# Side-chain replacements in a minibinder against a GNAT acetyltransferase

This site on a GNAT family N-acetyltransferase from Bacillota posed a problem of mixed chemistry. Acidic and basic side chains lay among aromatic rings and glycine-containing loops, so a binder had to cover nonpolar surface without stranding charges away from water.

Target sequence: MDNYTIKIAKGLANNADARLIRQQVFVEEQGFVNEFDDIDHEAYHAVIYTGGYPIATGRLFDENGEAHIGRICVRKAYRGRDLGRMIVEALEKQAEKVGYKEVGLSAQTRVQPFYEKLGYTAYGDVYKDEYCPHIAMKKTLSGE

Starting binder, 64 residues: GEYDKLSAEEKAEIMSVDYAIAKDAPKDEIRAKIERLKGNPKLAFLVPTLEAALEGKFDGKFFR

Backbone model:
């Protein structure tokens, strides 16, 4: 089951598989409440499949004219296979395709090194959300 | 894909495996799933993942 495919669709209603993965990981495993929000309606959702089974997802959305990535997660049984990187890279290509020159995100501080390896740079101060510290990060896309 | 061709019951088995791993299910539950699935040609591909769970390979390390 090492043959991965990636699909991207706009709107969560057009990507039930992204909803299933987020339900398992963020709601049931990690205990988030109010996981699904109005951003999901307009966001692009990427899903990685193995053999047709959906195993990882993330979203790309516009916030005040700026591209942001969030809700990146991988089913526990499929972690450690670099799927987080694959999701981020797919969403960066989508952002570039639709015309953005930069992508931002809010990273848990424990994963800041992961995004740094992908070319993201932290900015601003560490801030605490509901249960863990976060830092804003951004990356300039290669353009065109 | 192979998943898309599965029955609802077979798809539910895949989800059941993922949930068992996510909750760190007891080893007896994992072994029971292995025994049931290894004789099923469509679902036997799940057995190595369940064996990795018995070996502690999903040890709670943070992932991205």
């Amino acid at each position: 089951m090492d043959n991965y495919t990636i699909k991207i669709a706009k709107g969560l209603a057009n990507n039930a598989d992204a909803r299933l993965i987020r339900q398992q990981v963020f709601v049931e495993e990690q205990g988030f409440v109010n996981e699904f929000d109005d951003i999901d309606h307009e966001a692009y959702h990427a899903v990685i499949y193995t053999g047709g089974y959906p195993i990882a997802t993330g979203r790309l959305f516009d916030e005040n004219g700026e591209a942001h990535i969030g809700r990146i997660c991988v089913r526990k049984a499929y972690r450690g296979r670099d799927l987080g990187r694959m999701i981020v890279e797919a969403l960066e290509k989508q952002a570039e395709k639709v015309g953005y020159k930069e992508v931002g995100l809010s990273a848990q501080t424990r994963v800041q090194p992961f995004y740094e390896k992908l070319g993201y740079t932290a900015y601003g101060d560490v801030y605490k959300d509901e249960y863990c510290p976060h830092i804003a990060m951004k990356k300039t896309l290669s353009g065109e | 894909g192979e998943y898309d061709k599965l029955s609802a019951e077979e798809k539910a088995e895949i989800m059941s495996v993922d949930y068992a791993i996510a909750k760190d299910a007891p080893k007896d539950e994992i072994r029971a799933k292995i025994e049931r699935l290894k004789g099923n040609p469509k679902l036997a591909f799940l057995v190595p993942t369940l064996e990795a769970a018995l070996e502690g390979k999903f040890d709670g390390k943070f992932f991205r």

Nothing was measured at the bench; all structures and outcomes were computed predictions. Each round was built on, and compared with, the best design so far.

## Round 1: p.Met15Tyr + p.Phe58Val

This pair was predicted to be damaging. In the binder, Met15 of helix 1 had grazed target Tyr53 and Arg75, while loop residue Phe58 had rested on target Lys76 and Ala77. The variant could not be placed reliably, leaving the cause unresolved.

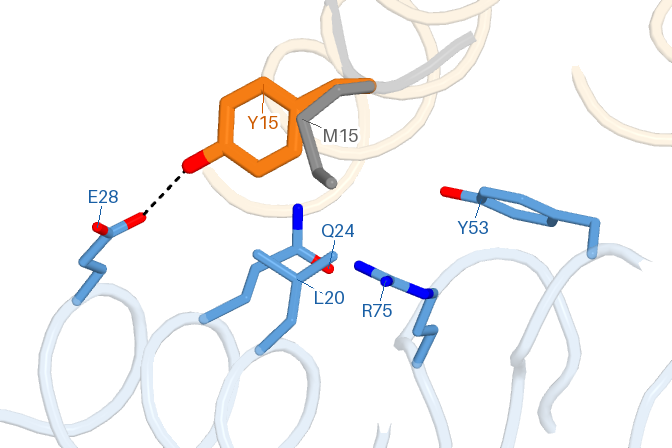
The p.Met15Tyr replacement, old side chain gray and new orange, with target residues including Tyr53 and Arg75 in blue. Dashes in these pictures mark polar contacts in a single prediction; the discussion ignores those that don't recur across predictions.

## Round 2: p.Phe63Tyr

Adding a hydroxyl was predicted to be neutral. The ring, in the binder's C-terminal loop, moved from target Val74 and Arg79 to Ile72, Val111 and Phe114, apparently an even trade. Phenylalanine stayed.

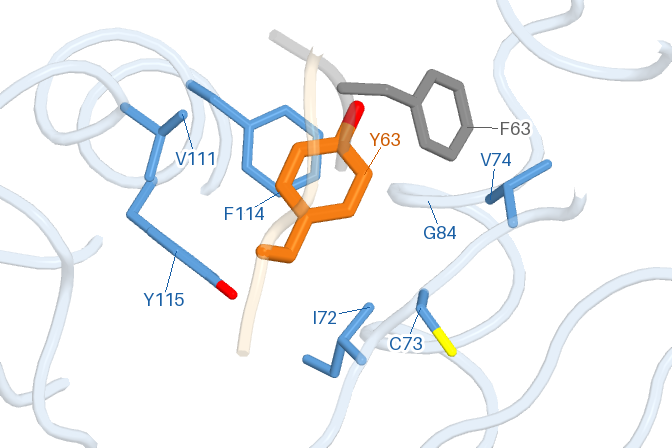
Superposed binders at p.Phe63Tyr, with target Ile72, Val74, Val111 and Phe114.

## Round 3: p.Arg64Pro

A terminal proline was favored by the calculation and carried forward. The arginine had only brushed target Val111; proline packed against target Phe114 and made backbone hydrogen bonds with Gly80 and Asp82. The pose shifted, bringing binder Lys61 onto target Arg79 and binder Phe63 onto target Ile72. A stiffer tail may have seated more readily.

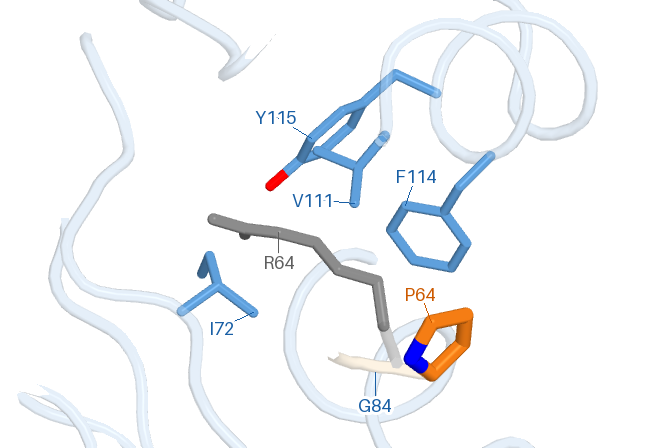
The p.Arg64Pro site with target Ile72, Val111 and Phe114.

## Round 4: p.Phe62Asp

Aspartate was predicted to be advantageous and was kept. The ring had lain against target Gln108, Arg110 and Val111, whereas aspartate took over from binder Lys61 against target Arg79, plausibly suiting its positive charge. Binder Leu46, Thr49 and Ala53 also gained packing on target Tyr53, Tyr78 and Ala77, respectively.

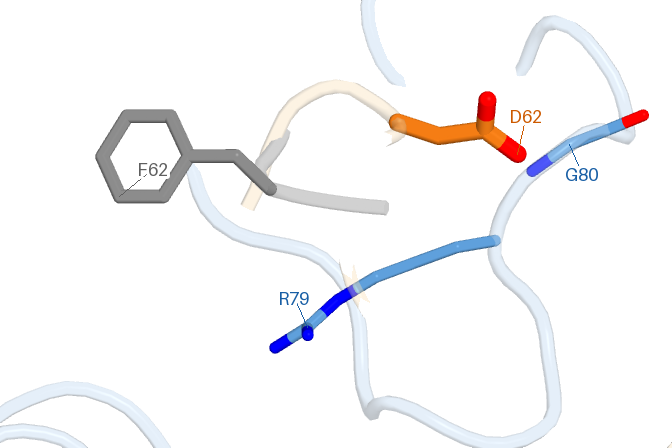
Superposed binders at p.Phe62Asp, with target Arg79 and Gly80.

## Round 5: p.Ala52Asp + p.Phe63Ser

The calculation disfavored this combination. Binder Ala52, in helix 3, had skimmed target Arg81; aspartate found no stable partner. Binder Phe63 had nestled among target Ile72, Cys73, Val111, Phe114 and Tyr115; serine kept Cys73 and hydrogen-bonded with Val74 and Arg110. The packing gained by binder residues 46, 49 and 53 vanished, and either replacement could have been responsible.

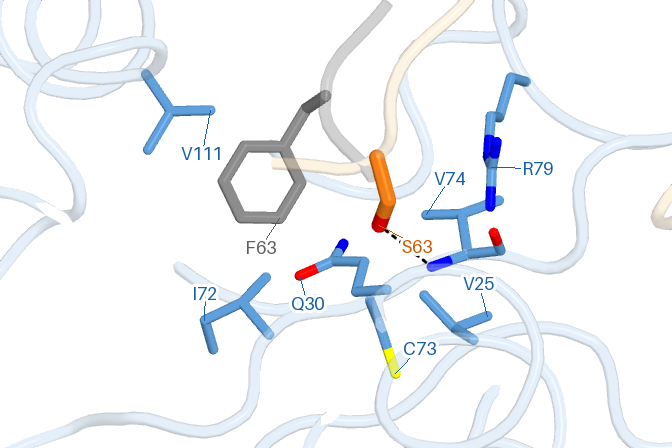
The p.Phe63Ser site with target Ile72, Cys73 and Val74.

## Round 6: p.Asp18Ala + p.Phe58Leu + p.Phe63Pro

Together these were expected to hurt badly. Binder Asp18, in helix 1, had hydrogen-bonded to target Tyr53, and the two phenylalanines had covered target Lys76 and the nonpolar patch around Ile72. With a carboxylate and both rings removed at once, no dependable complex emerged.

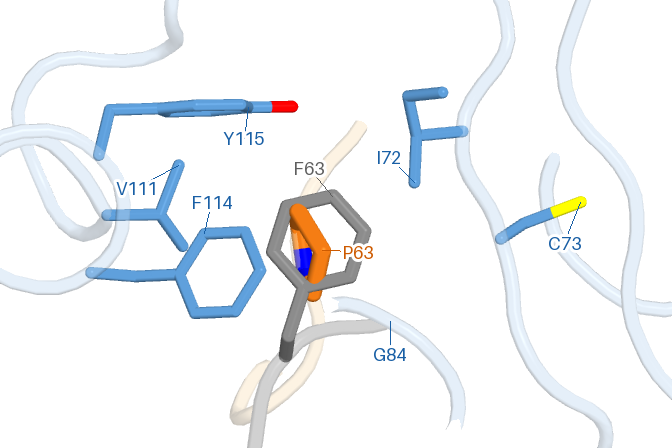
The p.Phe63Pro site with target Ile72, Phe114 and Tyr115.

## Round 7: p.Ala53Tyr + p.Phe58Met

This pair was predicted to be beneficial, and both were retained. In binder helix 3, alanine had reached only target Ala77, but tyrosine spanned Lys76 too. Binder residue 58 left that lysine for target Arg81. Farther off, binder Asp18 gained target Arg75, and binder Lys23 formed a salt bridge with target Glu28.

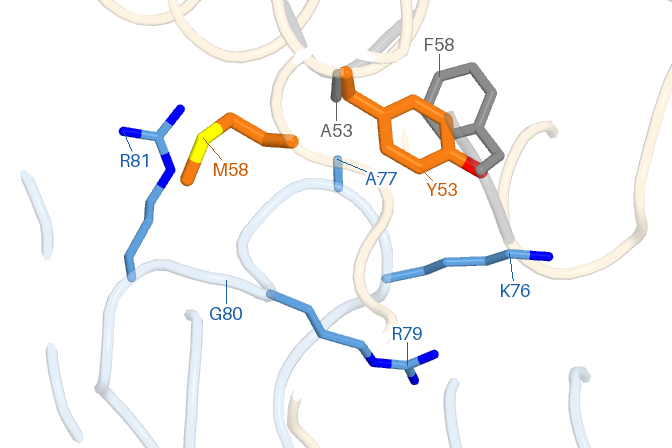
Superposed binders at p.Ala53Tyr + p.Phe58Met, with target Lys76, Ala77 and Arg81.

## Round 8: p.Phe63Tyr + p.Pro64Gly

These tail replacements were strongly disfavored by the calculation. Tyrosine held target Ile72 and Phe114 while exchanging Cys73 for Val74. Proline had packed against target Arg110 and Val111, but glycine made only glancing contacts. Since tyrosine had been tolerated earlier, a loosened terminus was the likelier cause, though glycine was never tested alone.

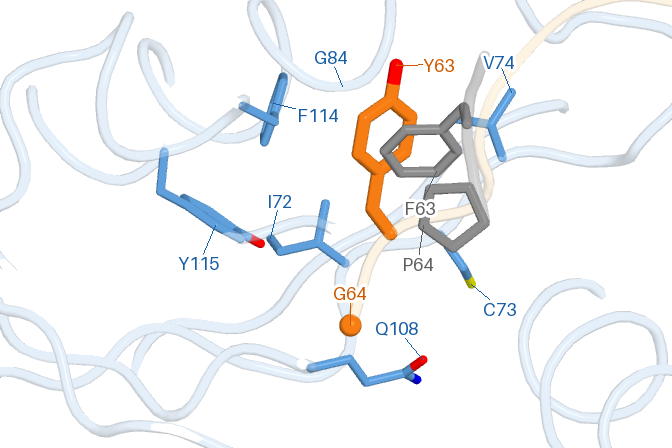
Superposed binders at p.Phe63Tyr + p.Pro64Gly, with target Ile72, Val74 and Phe114.

## Round 9: p.Met58Phe

Restoring phenylalanine alone was predicted to be very harmful. It kept methionine's partner, target Arg81, and added Ala77, yet binder Asp62 lost target Gly80 and binder Asp18 lost target Arg75. The rigid ring may have fitted poorly with the tail as it then stood.

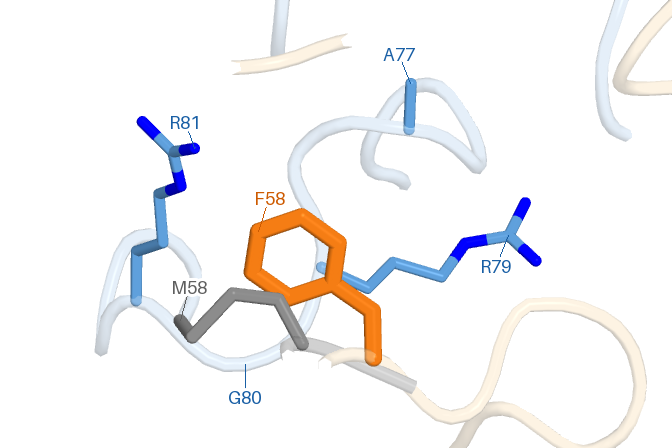
The p.Met58Phe site with target Ala77, Gly80 and Arg81.

## Round 10: p.Ala52Asp

By itself, this aspartate was predicted to be severely deleterious. Alanine's faint contact with target Arg81 did not explain why, and the variant had no trustworthy pose. Aspartate's poor helix propensity, or the cost of burying its charge, might have contributed.

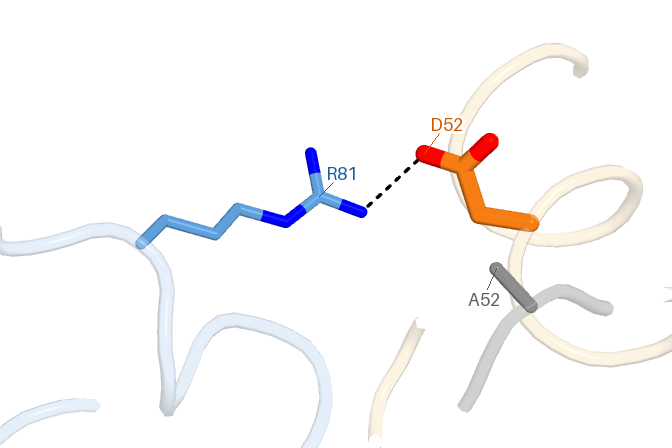
The p.Ala52Asp site with target Arg81.

## Round 11: p.Tyr19Arg + p.Met58Phe + p.Phe63Ser

The trio was predicted to be tolerated, but was not adopted. Binder Tyr19 had leaned on target Gln24 and Glu28; arginine took over the Glu28 salt bridge from binder Lys23. The new phenylalanine lay on target Gly80 as well as Arg81. Serine left the nonpolar patch for target Arg79, and binder Pro64 reached target Ile72. The accompanying replacements evidently offset the penalty for binder Phe58.

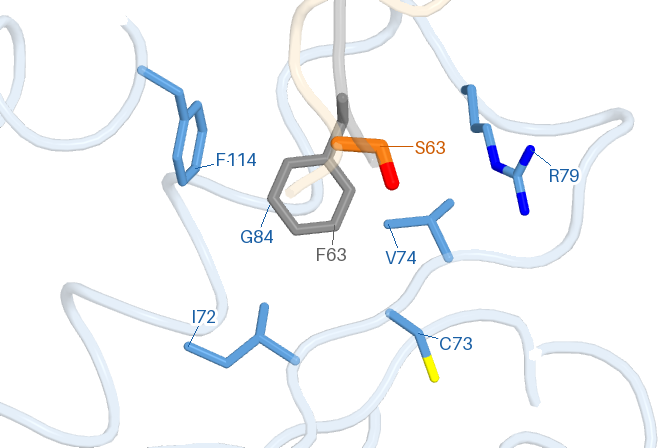
The p.Phe63Ser site with target Ile72, Arg79 and Phe114.

## Round 12: p.Tyr53Ala

Returning to alanine was expected to hurt. It kept target Ala77 but lost Lys76, and the salt bridge from binder Lys23 to target Glu28 disappeared. This isolated a contribution from the binder's tyrosine, probably through its ring lying along the methylenes of target Lys76.

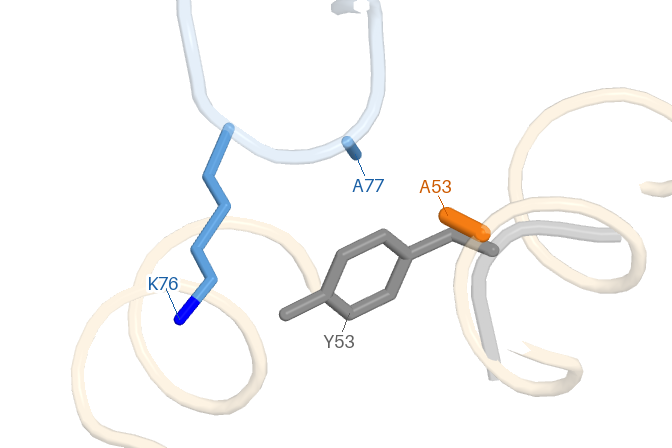
The p.Tyr53Ala site with target Lys76 and Ala77.

## Round 13: p.Thr49Tyr

This helix 3 replacement was predicted to be harmless, without any gain, so threonine stayed. Tyrosine preserved packing against target Tyr78 and Arg81 and added hydrogen bonds to target Asp2 and Thr50. Those bonds may merely have repaid the cost of displacing water.

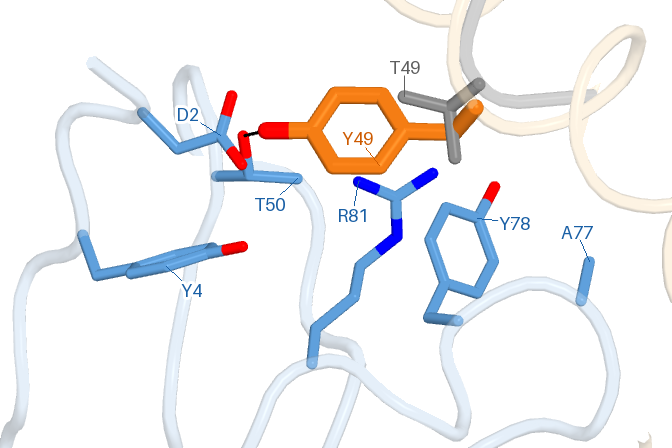
The p.Thr49Tyr site with target Asp2, Thr50, Tyr78 and Arg81.

## Round 14: p.Glu2Ala + p.Tyr19Phe + p.Asp24Lys

The calculation heavily disfavored this set and gave no credible placement. Binder Glu2 had paired backbones with target Gly51, binder Tyr19 had touched target Gln24 and Glu28, and binder Asp24 had formed a salt bridge with target Lys76. Reversing that last charge was a natural suspect, but was not isolated.

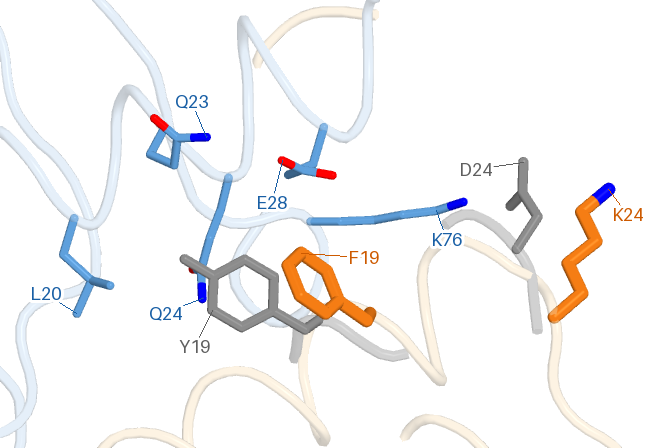
The p.Tyr19Phe + p.Asp24Lys sites with target Gln24, Glu28 and Lys76.

## Round 15: p.Glu2Pro + p.Asp18Ala

These two were predicted to be highly damaging, and the pose became uncertain. Proline might have disturbed the backbone pairing with target Gly51, while alanine could not reproduce aspartate's hydrogen bonds to target Tyr53 and Tyr78. Both variants lacking binder Asp18 fared badly, though each carried other replacements.

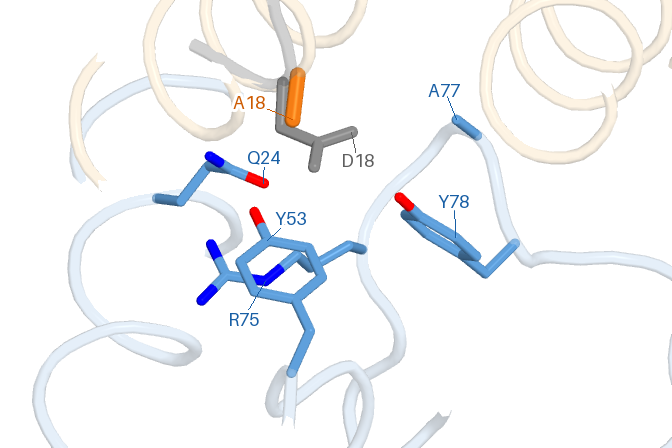
The p.Asp18Ala variant laid onto the earlier pose, with target Tyr53, Arg75 and Tyr78.

## Round 16: p.Thr49Gln + p.Met58Phe + p.Phe63Ser

This combination was expected to help and became the best design so far. Glutamine kept threonine's contact with target Tyr78 and hydrogen-bonded to target Tyr4, Thr50 and, through its backbone, Arg81. As in round 11, phenylalanine covered target Gly80 and Arg81, serine met target Arg79, and binder Pro64 reached target Ile72. Binder Asp62 also gained a salt bridge with target Lys117. The comparison suggested a benefit from glutamine's longer polar reach, although the two variants also differed at binder position 19.

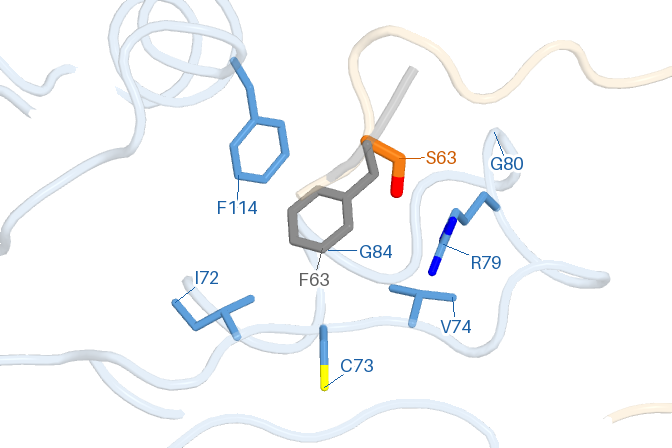
The p.Phe63Ser site with target Ile72, Arg79 and Gly80.

## Round 17: p.Glu2Ser + p.Lys23Asn + p.Phe58Met

These were predicted to be strongly deleterious. Serine preserved the backbone bond to target Gly51, but asparagine lost lysine's hold on target Glu28, and methionine let go of target Gly80 and Arg81. The salt bridge to target Lys117 also broke, so no single loss could be blamed.

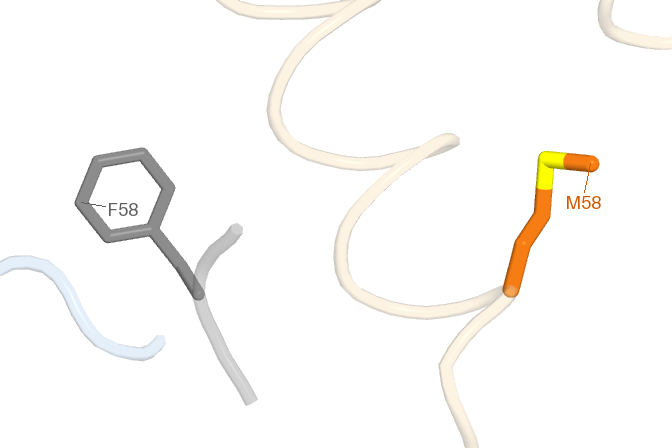
Superposed binders at p.Phe58Met, with no target residue near enough to draw.

## Round 18: p.Lys23Glu

This charge reversal in helix 1 was expected to hurt greatly. Lysine had packed against target Glu28 and hydrogen-bonded to its backbone. Glutamate yielded no convincing complex, presumably because it could not donate that bond and set two acids side by side.

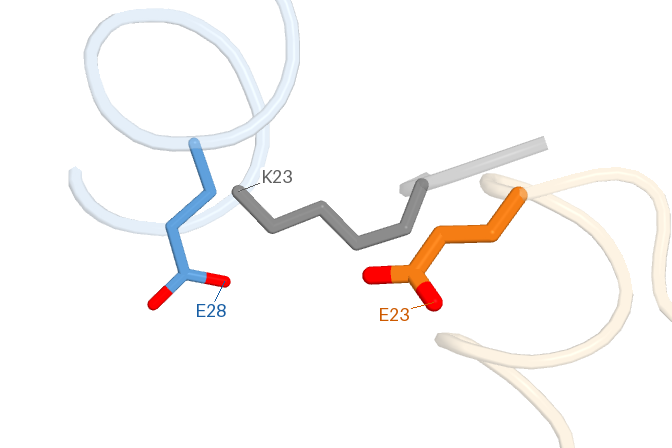
The p.Lys23Glu site with target Glu28.

## What the predictions favored

The round 16 design was best overall, with a confidently modelled interface, and was favored far above the start. It carried p.Thr49Gln + p.Ala53Tyr + p.Phe62Asp + p.Phe63Ser + p.Arg64Pro.

Final binder: GEYDKLSAEEKAEIMSVDYAIAKDAPKDEIRAKIERLKGNPKLAFLVPQLEAYLEGKFDGKDSP

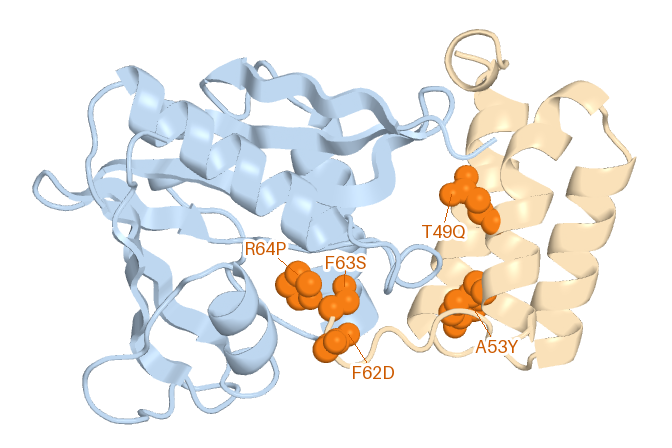
The final complex, target pale blue and binder pale orange, with side chains that differ from the start as orange spheres.

The predictions favored a binder whose residues 2 and 3 paired backbones with target Gly51, while its Tyr3, Ile14, Asp18 and Leu46 gathered around target Tyr53. Complementary charges lay nearby: binder Lys23 at target Glu28, and binder Asp24 at target Lys76.

On helix 3, the favored design offered an amide at position 49 to target Tyr4 and Thr50, and an aromatic ring at 53 to target Lys76 and Ala77. In the binder's tail, the calculation preferred an acid at 62 and proline at 64. Positions 58 and 63 appeared coupled, with Met58 suiting Phe63 and Phe58 faring well beside Ser63.

The clearest things to avoid were acids at binder positions 23 and 52. Losing binder Asp18, Asp24 or Pro64 also looked risky, though that evidence came from combined replacements.